Designing a minibinder against a bacterial LysR family transcriptional regulator

The starting design is a 70-residue minibinder that lays its second strand alongside a strand of its target, a bacterial LysR family transcriptional regulator.

Target sequence: MEAFMEKKKKFHVRSKIWVQDEDGEVVFGLGRLRILEAIQRQGSIRAAAAELNMGYRAIWARIRATEERLGTSILEKKQGGRSGGGSCLTSMGERLARDFRILQNVVERETDHTFADTLEADLDEVGKMVLPQREK

Starting design: MSEKKIRRIRMTITVKTEDGKGTYQIIIEVELENVDDKIYDKVFANMKKKAERIKKNYPNVKSVTVKEVK

Predicted structure:
């Protein structure tokens, strides 16, 4: 009779994902994702800082905090780089940025009566992306 | 004149660091605007089910909780 949400029913689902440490401090989230993506586009931290309208030291502080909590590097020095000494993502940094963007986008796409089932599939992908790898 | 009704469900996944000396948390927060209780309960139950599966399948996961938050 009344189709679920087809006609005029107005409900919305929005989602956020982030990683925090034991003290509740953000380790990684959308802000740091945008930093990594800007570095990928620009090839240097200084150019990324200009694009994002952020201070250079603020970017470094956030990246170092993430690296400390993760126990691994996500940026590395690029050989022959020009500005800012040149920087690029490590393999781990590239995986993190790619997988977190995918996760953020998938979780944000919940708009219908099946979003609970969709969320179930997306949480399985979260486990593959940000949790230690399972042997399968 | 109806008011927006916003409810939030937070899944908190607590993960042990690789060195075993600490933890970090992955937070997934879903905001539901103007959903009825039947839909809310279904979403909450599905998140709880996923939480149980995550805890079971990932040995470095220390705990997973799901609760409504403000």
């Amino acid at each position: 009779m009344e189709a679920f949400m087809e006609k005029k029913k107005k409900f919305h689902v929005r989602s956020k994902i982030w990683v925090q440490d034991e003290d509740g401090e953000v380790v990684f989230g959308l802000g740091r994702l945008r930093i990594l993506e800007a570095i990928q586009r620009q090839g240097s931290i200084r150019a990324a800082a200009a694009e994002l309208n952020m201070g250079y030291r603020a970017i470094w502080a956030r990246i170092r905090a993430t690296e400390e909590r993760l126990g691994t590097s996500i940026l590395e020095k690029k050989q022959g780089g020009r500005s800012g000494g040149g920087s690029c993502l490590t393999s781990m940094g590239e995986r993190l940025a790619r997988d977190f963007r995918i996760l953020q986008n998938v979780v944000e796409r919940e708009t219908d009566h099946t979003f609970a089932d969709t969320l179930e599939a997306d949480l399985d992908e979260v486990g593959k992306m940000v949790l230690p790898q399972r042997e399968k | 004149m109806s008011e927006k009704k916003i409810r939030r469900i937070r899944m908190t996944i607590t993960v042990k660091t690789e060195d075993g000396k600490g933890t970090y948390q992955i937070i997934i927060e879903v905001e539901l605007e103007n959903v009825d209780d039947k839909i809310y309960d279904k979403v909450f139950a599905n998140m709880k089910k996923k939480a149980e599966r995550i805890k079971k399948n990932y040995p470095n996961v220390k705990s997973v909780t799901v609760k409504e938050v403000k």

Binder residues 25, 27, 29, 31 and 33 form backbone hydrogen bonds with target Q20, W18, K16, R14 and H12, an antiparallel pairing. The binder's first strand reaches target W18, and its helix rests against target F115 and L123. All structures here are modelled, and each effect comes from comparing computed interfaces, with nothing measured. Substitutions always refer to the binder and are made on the reference, the best design so far.

1. What does Y24L/I27V do to the starting design? Prediction: Computed affinity rises sharply, and this design becomes the reference. Y24 lay against target V19, whereas L24 meets target D21. V27 keeps isoleucine's backbone pairing and its contacts with target W18 and Q20. Farther away, binder E33 gains a salt bridge to target R14, and binder I39 reaches target F11. Smaller hydrophobic side chains may let the strands settle together, though neither substitution can take the credit alone.

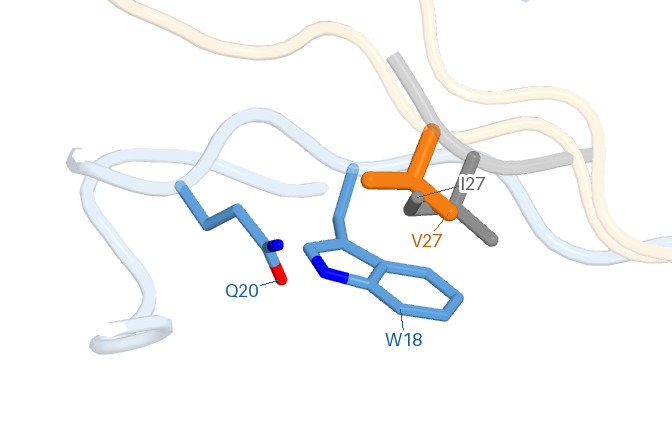
I27V beside target W18 and Q20, with the old side chain gray, the new one orange and target residues blue. Throughout, dashed lines are the polar contacts of just the one model drawn; the discussion ignores those that don't recur across predictions.

2. How does Q25I fare? Prediction: It is disfavored by the calculation. The backbone still pairs with target Q20, but isoleucine offers only nonpolar contact where glutamine's side chain made a hydrogen bond. The binder shifts, and its L24 leaves target D21. Losing that hydrogen bond plausibly loosens this end of the strand.

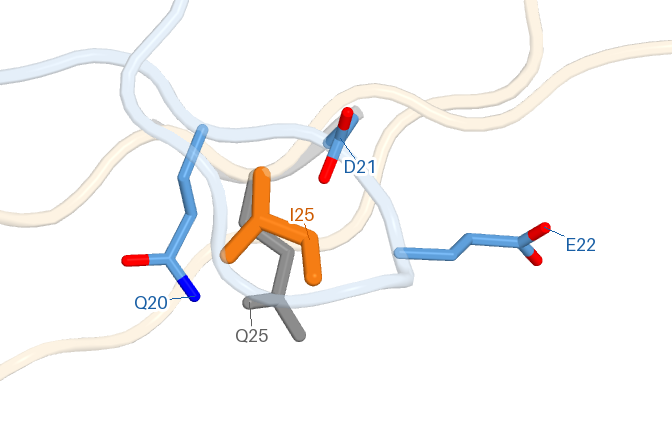
Q25I near target Q20, D21 and E22, with the old binder overlaid on the new pose.

3. What follows from V30I, which adds a single carbon? Prediction: Modelled binding is stronger, and V30I joins Y24L/I27V in the reference. Valine only grazed target V13, R14 and S15, while isoleucine settles against S15. The longer side chain probably fills a little spare room beside the paired strands.

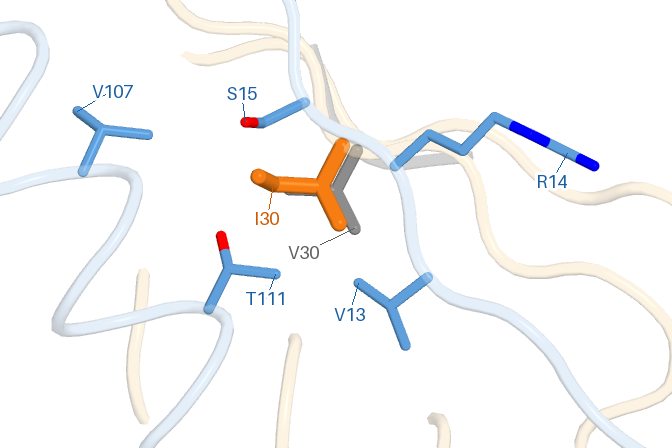
V30I among target V13, R14, S15, V107 and T111.

4. What about L24H/N34D? Prediction: Computed affinity falls steeply. L24, which touches target V19 and D21 in the reference, gives way to a histidine lying against target L131. N34 rested on target F11, but D34 only skims K10 and F11. The binder moves, picking up contacts with target F115 and A116 that evidently do not compensate. Greater polarity at either end of the strand could be responsible.

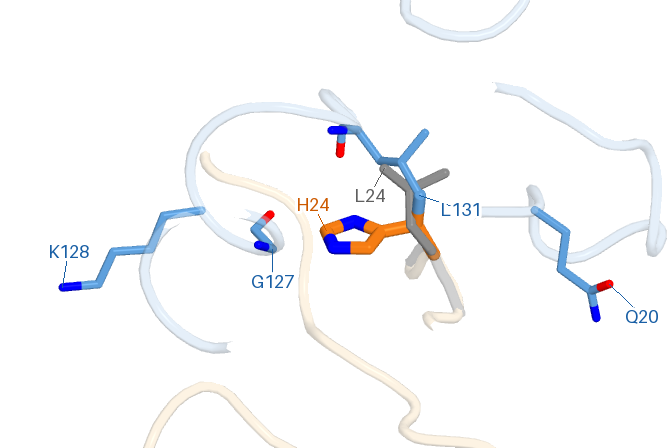
L24H with target Q20, G127, K128 and L131, the old binder superimposed on the new pose.

5. Do the loop substitutions D19S/N34H matter? Prediction: Expected binding is about the same, and the reference stays. D19 had no stable partner, whereas S19 touches target Q133 and makes a backbone hydrogen bond with it. H34 rests on target F11 as asparagine did. An added contact at the periphery need not improve a design.

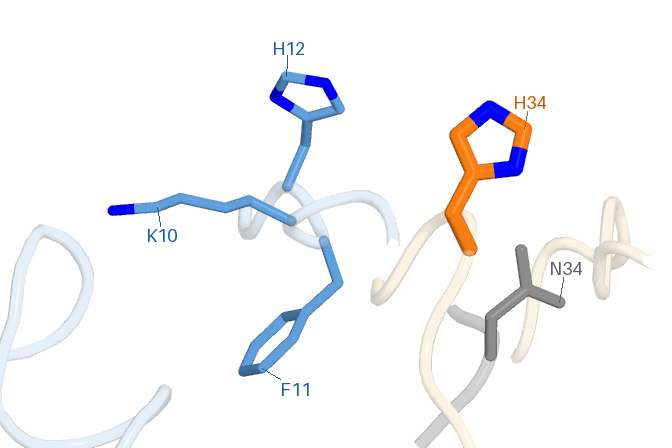
N34H beside target K10, F11 and H12.

6. What happens when the helix carries I39S/K50V? Prediction: The pair is predicted to destabilize the complex. S39 still meets target F11, and V50 reaches target L119, where lysine had no lasting contact. Serine offers an aromatic ring much less nonpolar surface than isoleucine does, which may outweigh the new contact, but the two effects are not separated.

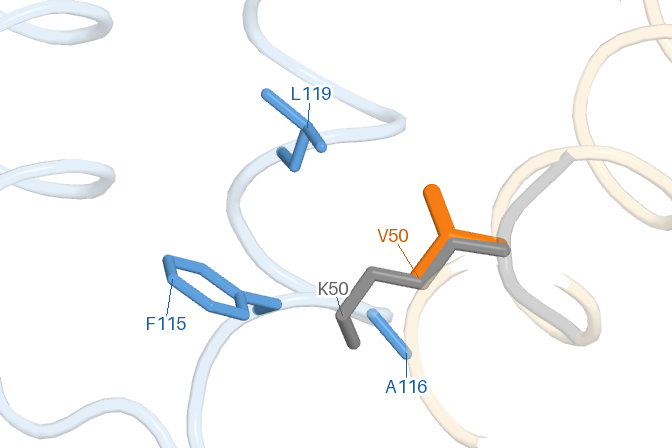
K50V near target F115, A116 and L119, with the old binder overlaid on the new pose.

7. Where does I30V/K70Q leave the design? Prediction: Computed affinity hardly moves, so the reference keeps I30. Valine again only brushes target V13, R14 and S15, and neither residue at position 70 holds on to the target. Design 3 would suggest a loss. The contacts do not explain the difference, so isoleucine's advantage deserves some caution.

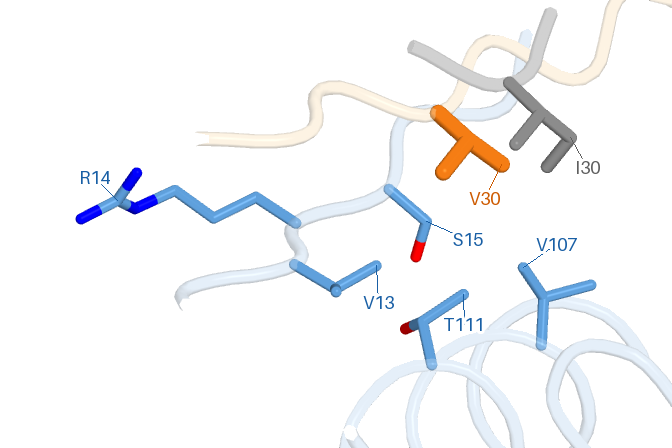
I30V among target V13, R14, S15, V107 and T111.

8. How does the pairing strand take Q25H/E29G? Prediction: Modelled binding is much weaker. Both positions keep their backbone pairing, but H25 lacks the side-chain hydrogen bond to target Q20, and G29 has no side chain to lay against target W18. The pose changes, parting binder L24 from target D21 and binder I30 from target S15. Glycine's flexibility may also unsettle the strand.

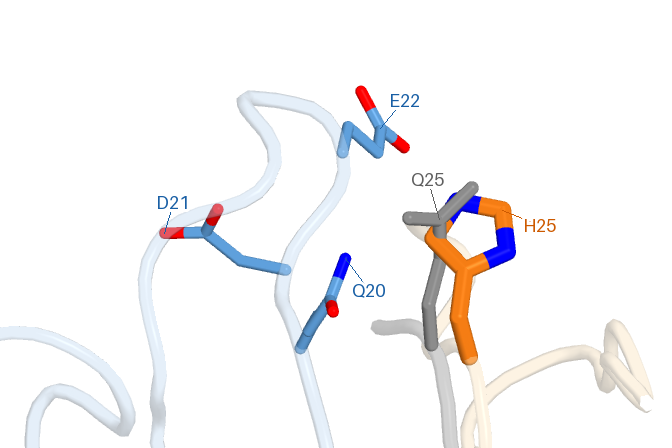
Q25H beside target Q20, D21 and E22.

9. What comes of changing loop charges with E18K/K21Q? Prediction: The calculation strongly disfavors it. E18 lightly touched target M92 and R95, K18 finds no stable partner, and position 21 has none before or after. A lost attraction to the positive R95 is possible, but such faint contacts poorly explain so large an effect.

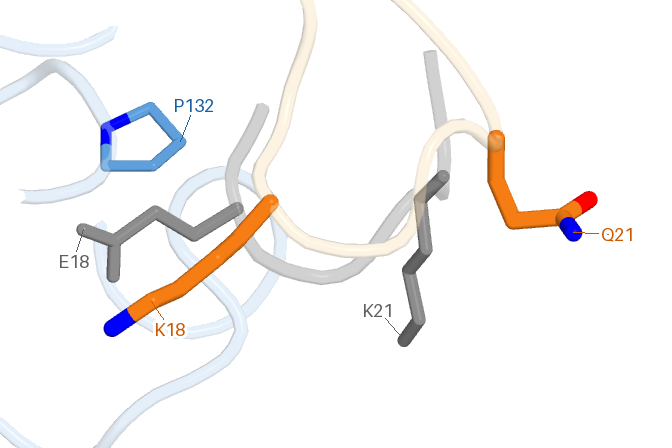
E18K/K21Q with target P132, the old binder superimposed on the new pose.

10. And the charge reversal E33R? Prediction: Expected affinity is essentially unchanged, and the reference stands. Glutamate lay against target H12 and formed a salt bridge with target R14. Arginine gives up both and brings a like charge near R14, yet keeps the backbone pairing with H12. The backbone seems to matter more here than the charge.

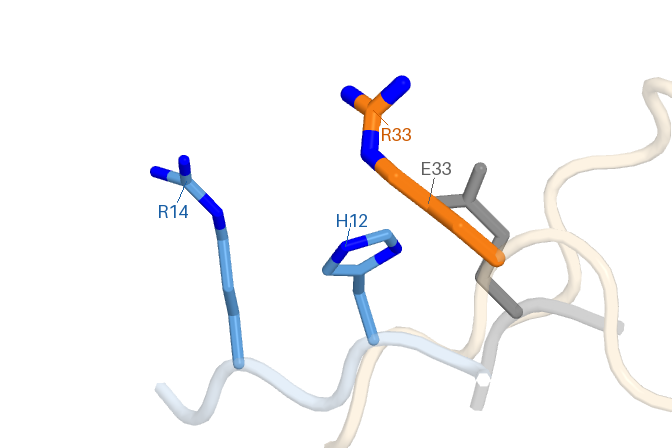
E33R beside target H12 and R14.

11. What is the effect of L24S/I30P? Prediction: It is predicted to destabilize the complex greatly. S24 loses leucine's contacts with target V19 and D21 and scarcely reaches Q20, while P30 only skims target V13, R14 and S15. The binder shifts, and its E31 and E33 lose their salt bridges to target R14. Proline, with its constrained backbone and missing amide hydrogen, probably distorts the strand, though the small, polar serine may share the blame.

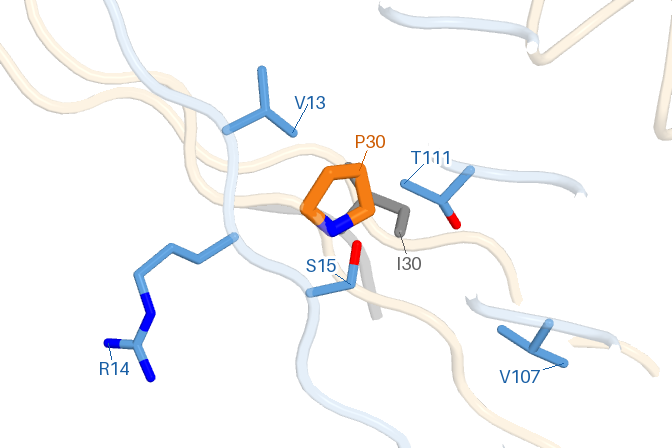
I30P among target V13, R14, S15, V107 and T111.

12. How does E18Y compare with the reference? Prediction: Computed affinity falls. Tyrosine lies against target P132, replacing glutamate's glancing contact with target M92 and R95. Aromatic rings often sit well on proline, but this lone substitution suggests that the acid is worth more, perhaps through long-range attraction or the shape of the loop.

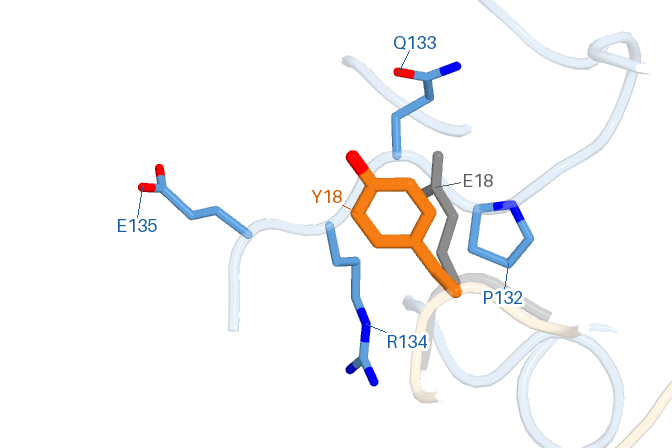
E18Y near target P132, Q133, R134 and E135, with the old binder overlaid on the new pose.

13. What if E31W puts a large ring on the strand? Prediction: The calculation has no clear preference, so E31 stays. Tryptophan keeps the backbone pairing with target R14 and lies against that residue in place of the salt bridge. Binder E33 loses its bridge too, while binder V15, D19 and V43 gain contacts with target L131, Q133 and F115, respectively. Either the bridges contribute little or the new contacts offset their loss.

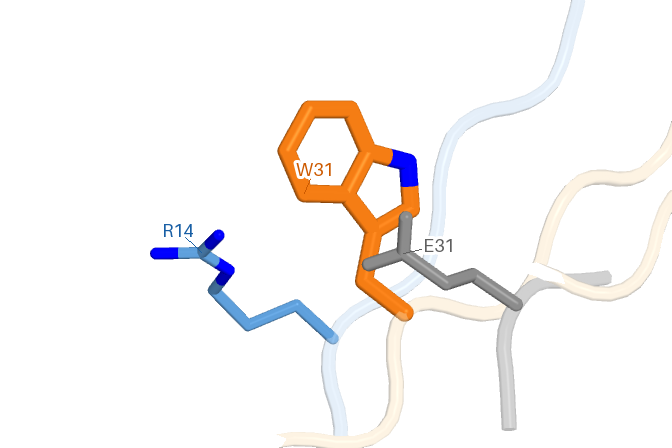
E31W beside target R14.

14. What does V27N/I39S bring? Prediction: Modelled binding is weaker. N27 keeps its backbone pairing and contact with target W18 but trades nonpolar contact with target Q20 for a hydrogen bond. S39 remains against target F11. Both substitutions put polar groups beside aromatic rings, and since I39S also appears in design 6, the loss cannot be pinned on asparagine.

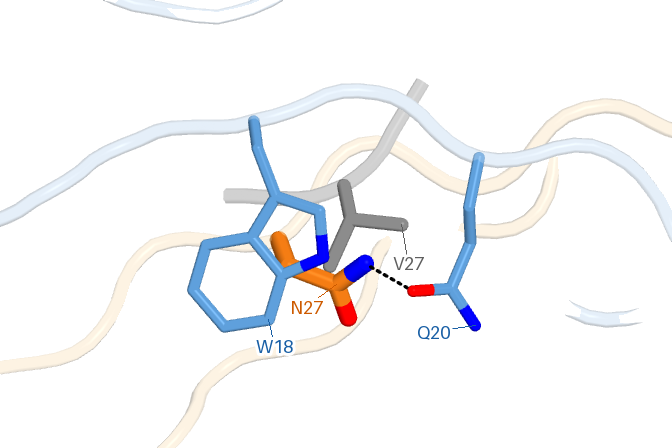
V27N beside target W18 and Q20.

15. Does V27T, which swaps a methyl for a hydroxyl, make a difference? Prediction: Expected affinity drops sharply. Threonine has nearly valine's shape and preserves the backbone pairing and contact with target W18, but the contact with target Q20 disappears. The site appears to prefer nonpolar surface, perhaps because a hydroxyl sheds water there without finding a partner.

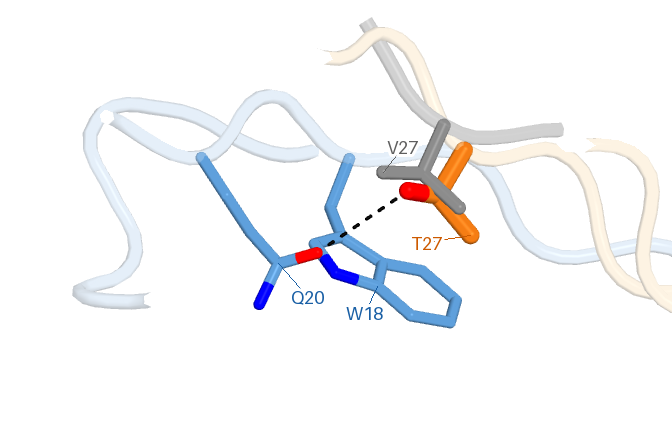
V27T beside target W18 and Q20.

16. How about K42R/N46L on the helix? Prediction: Computed binding stays level, and neither substitution is kept. The original residues had no persistent target contact, and R42 and L46 merely brush target A116 and E120, respectively. Binder V15 also reaches target L131. These helix positions seem too marginal to count for much.

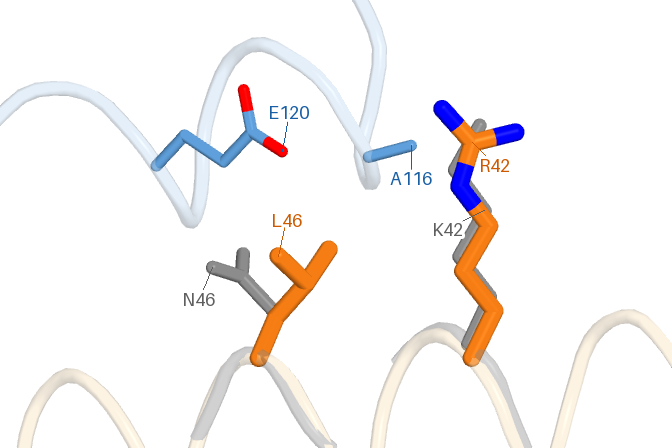
K42R/N46L near target A116 and E120, the old binder superimposed on the new pose.

17. What results from E18P/Q25K? Prediction: This design is heavily disfavored by the calculation. P18 loses the faint contact with target M92 and R95. K25 retains backbone pairing with target Q20 but not the side-chain hydrogen bond, and the binder moves, as in the other designs that replace Q25. Both positions were sensitive when changed alone, so both may contribute.

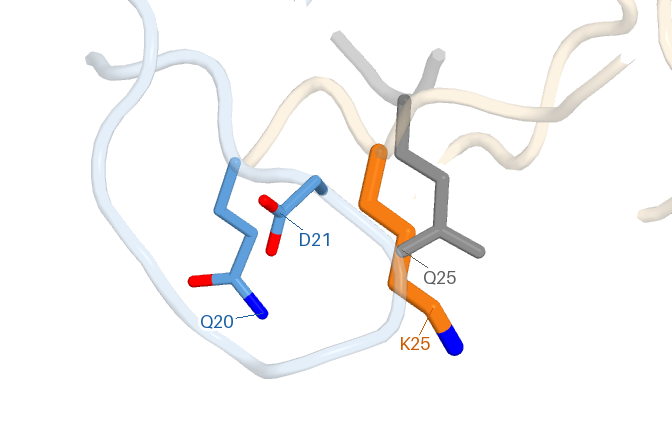
Q25K beside target Q20 and D21.

18. How do the tyrosines of R10Y/L24Y fare? Prediction: They are predicted to destabilize the complex. Y10 rests on target W18 as arginine did. Y24 keeps target V19, loses D21, reaches L131 and Q133, and hydrogen bonds to the L131 backbone. That wider reach brings no net benefit, which fits a preference for leucine, although R10Y clouds the comparison.

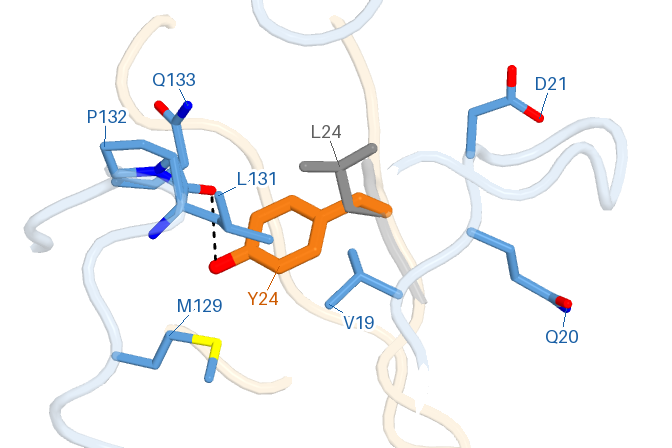
L24Y with target V19, D21, L131, Q133 and their neighbors, the old binder overlaid on the new pose.

19. What does E33D/V43T change? Prediction: Modelled affinity is much the same, and the reference holds. The shorter aspartate keeps its backbone pairing and contact with target H12 but loses the salt bridge to target R14. T43 meets target T114, where valine had no regular partner, and binder D19 reaches target Q133. Once again, the bridge looks dispensable.

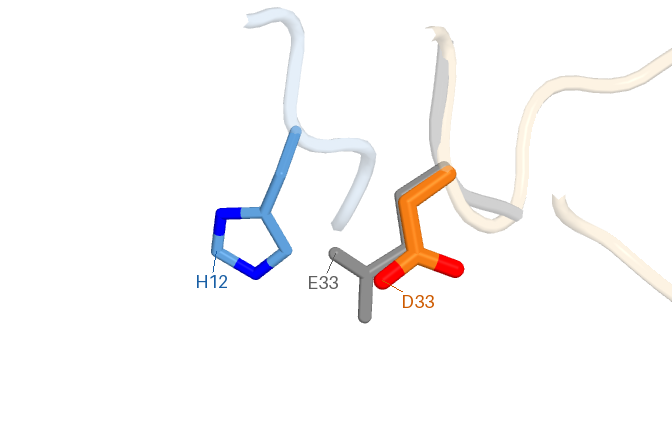
E33D beside target H12, the old binder superimposed on the new pose.

The best design overall is design 3, carrying Y24L/I27V/V30I. Its predicted binding is far stronger than that of the start, and its interface is modelled with confidence.

Final design: MSEKKIRRIRMTITVKTEDGKGTLQIVIEIELENVDDKIYDKVFANMKKKAERIKKNYPNVKSVTVKEVK

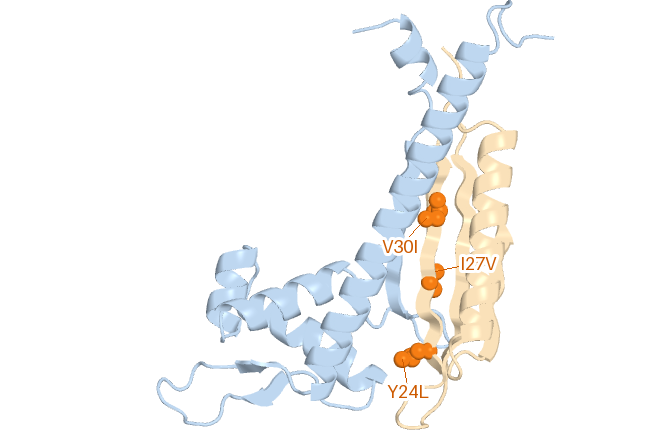
The final complex, with the target pale blue, the binder pale orange and the side chains of Y24L/I27V/V30I as orange spheres.

What, then, does this target want? The predictions favor a binder strand, running through positions 25 to 33, whose backbone pairs with the target from Q20 to H12. Along it they favor leucine at 24 against target V19 and D21, glutamine at 25 to hydrogen bond with target Q20, a small nonpolar valine at 27 against target W18 and Q20, and, less firmly, isoleucine at 30 against target S15. They also favor keeping binder E18, for unclear reasons. Evidence from paired substitutions supports a side chain at 29 that reaches target W18 and a hydrophobic one at 39 beside target F11.

The calculations disfavor designs with polar residues at 24, 27 or 39, or with glycine or proline in the pairing strand. They are largely indifferent to the salt bridges with target R14 and to extra contacts at the rim, so the priority they suggest is an intact strand with closely fitting side chains.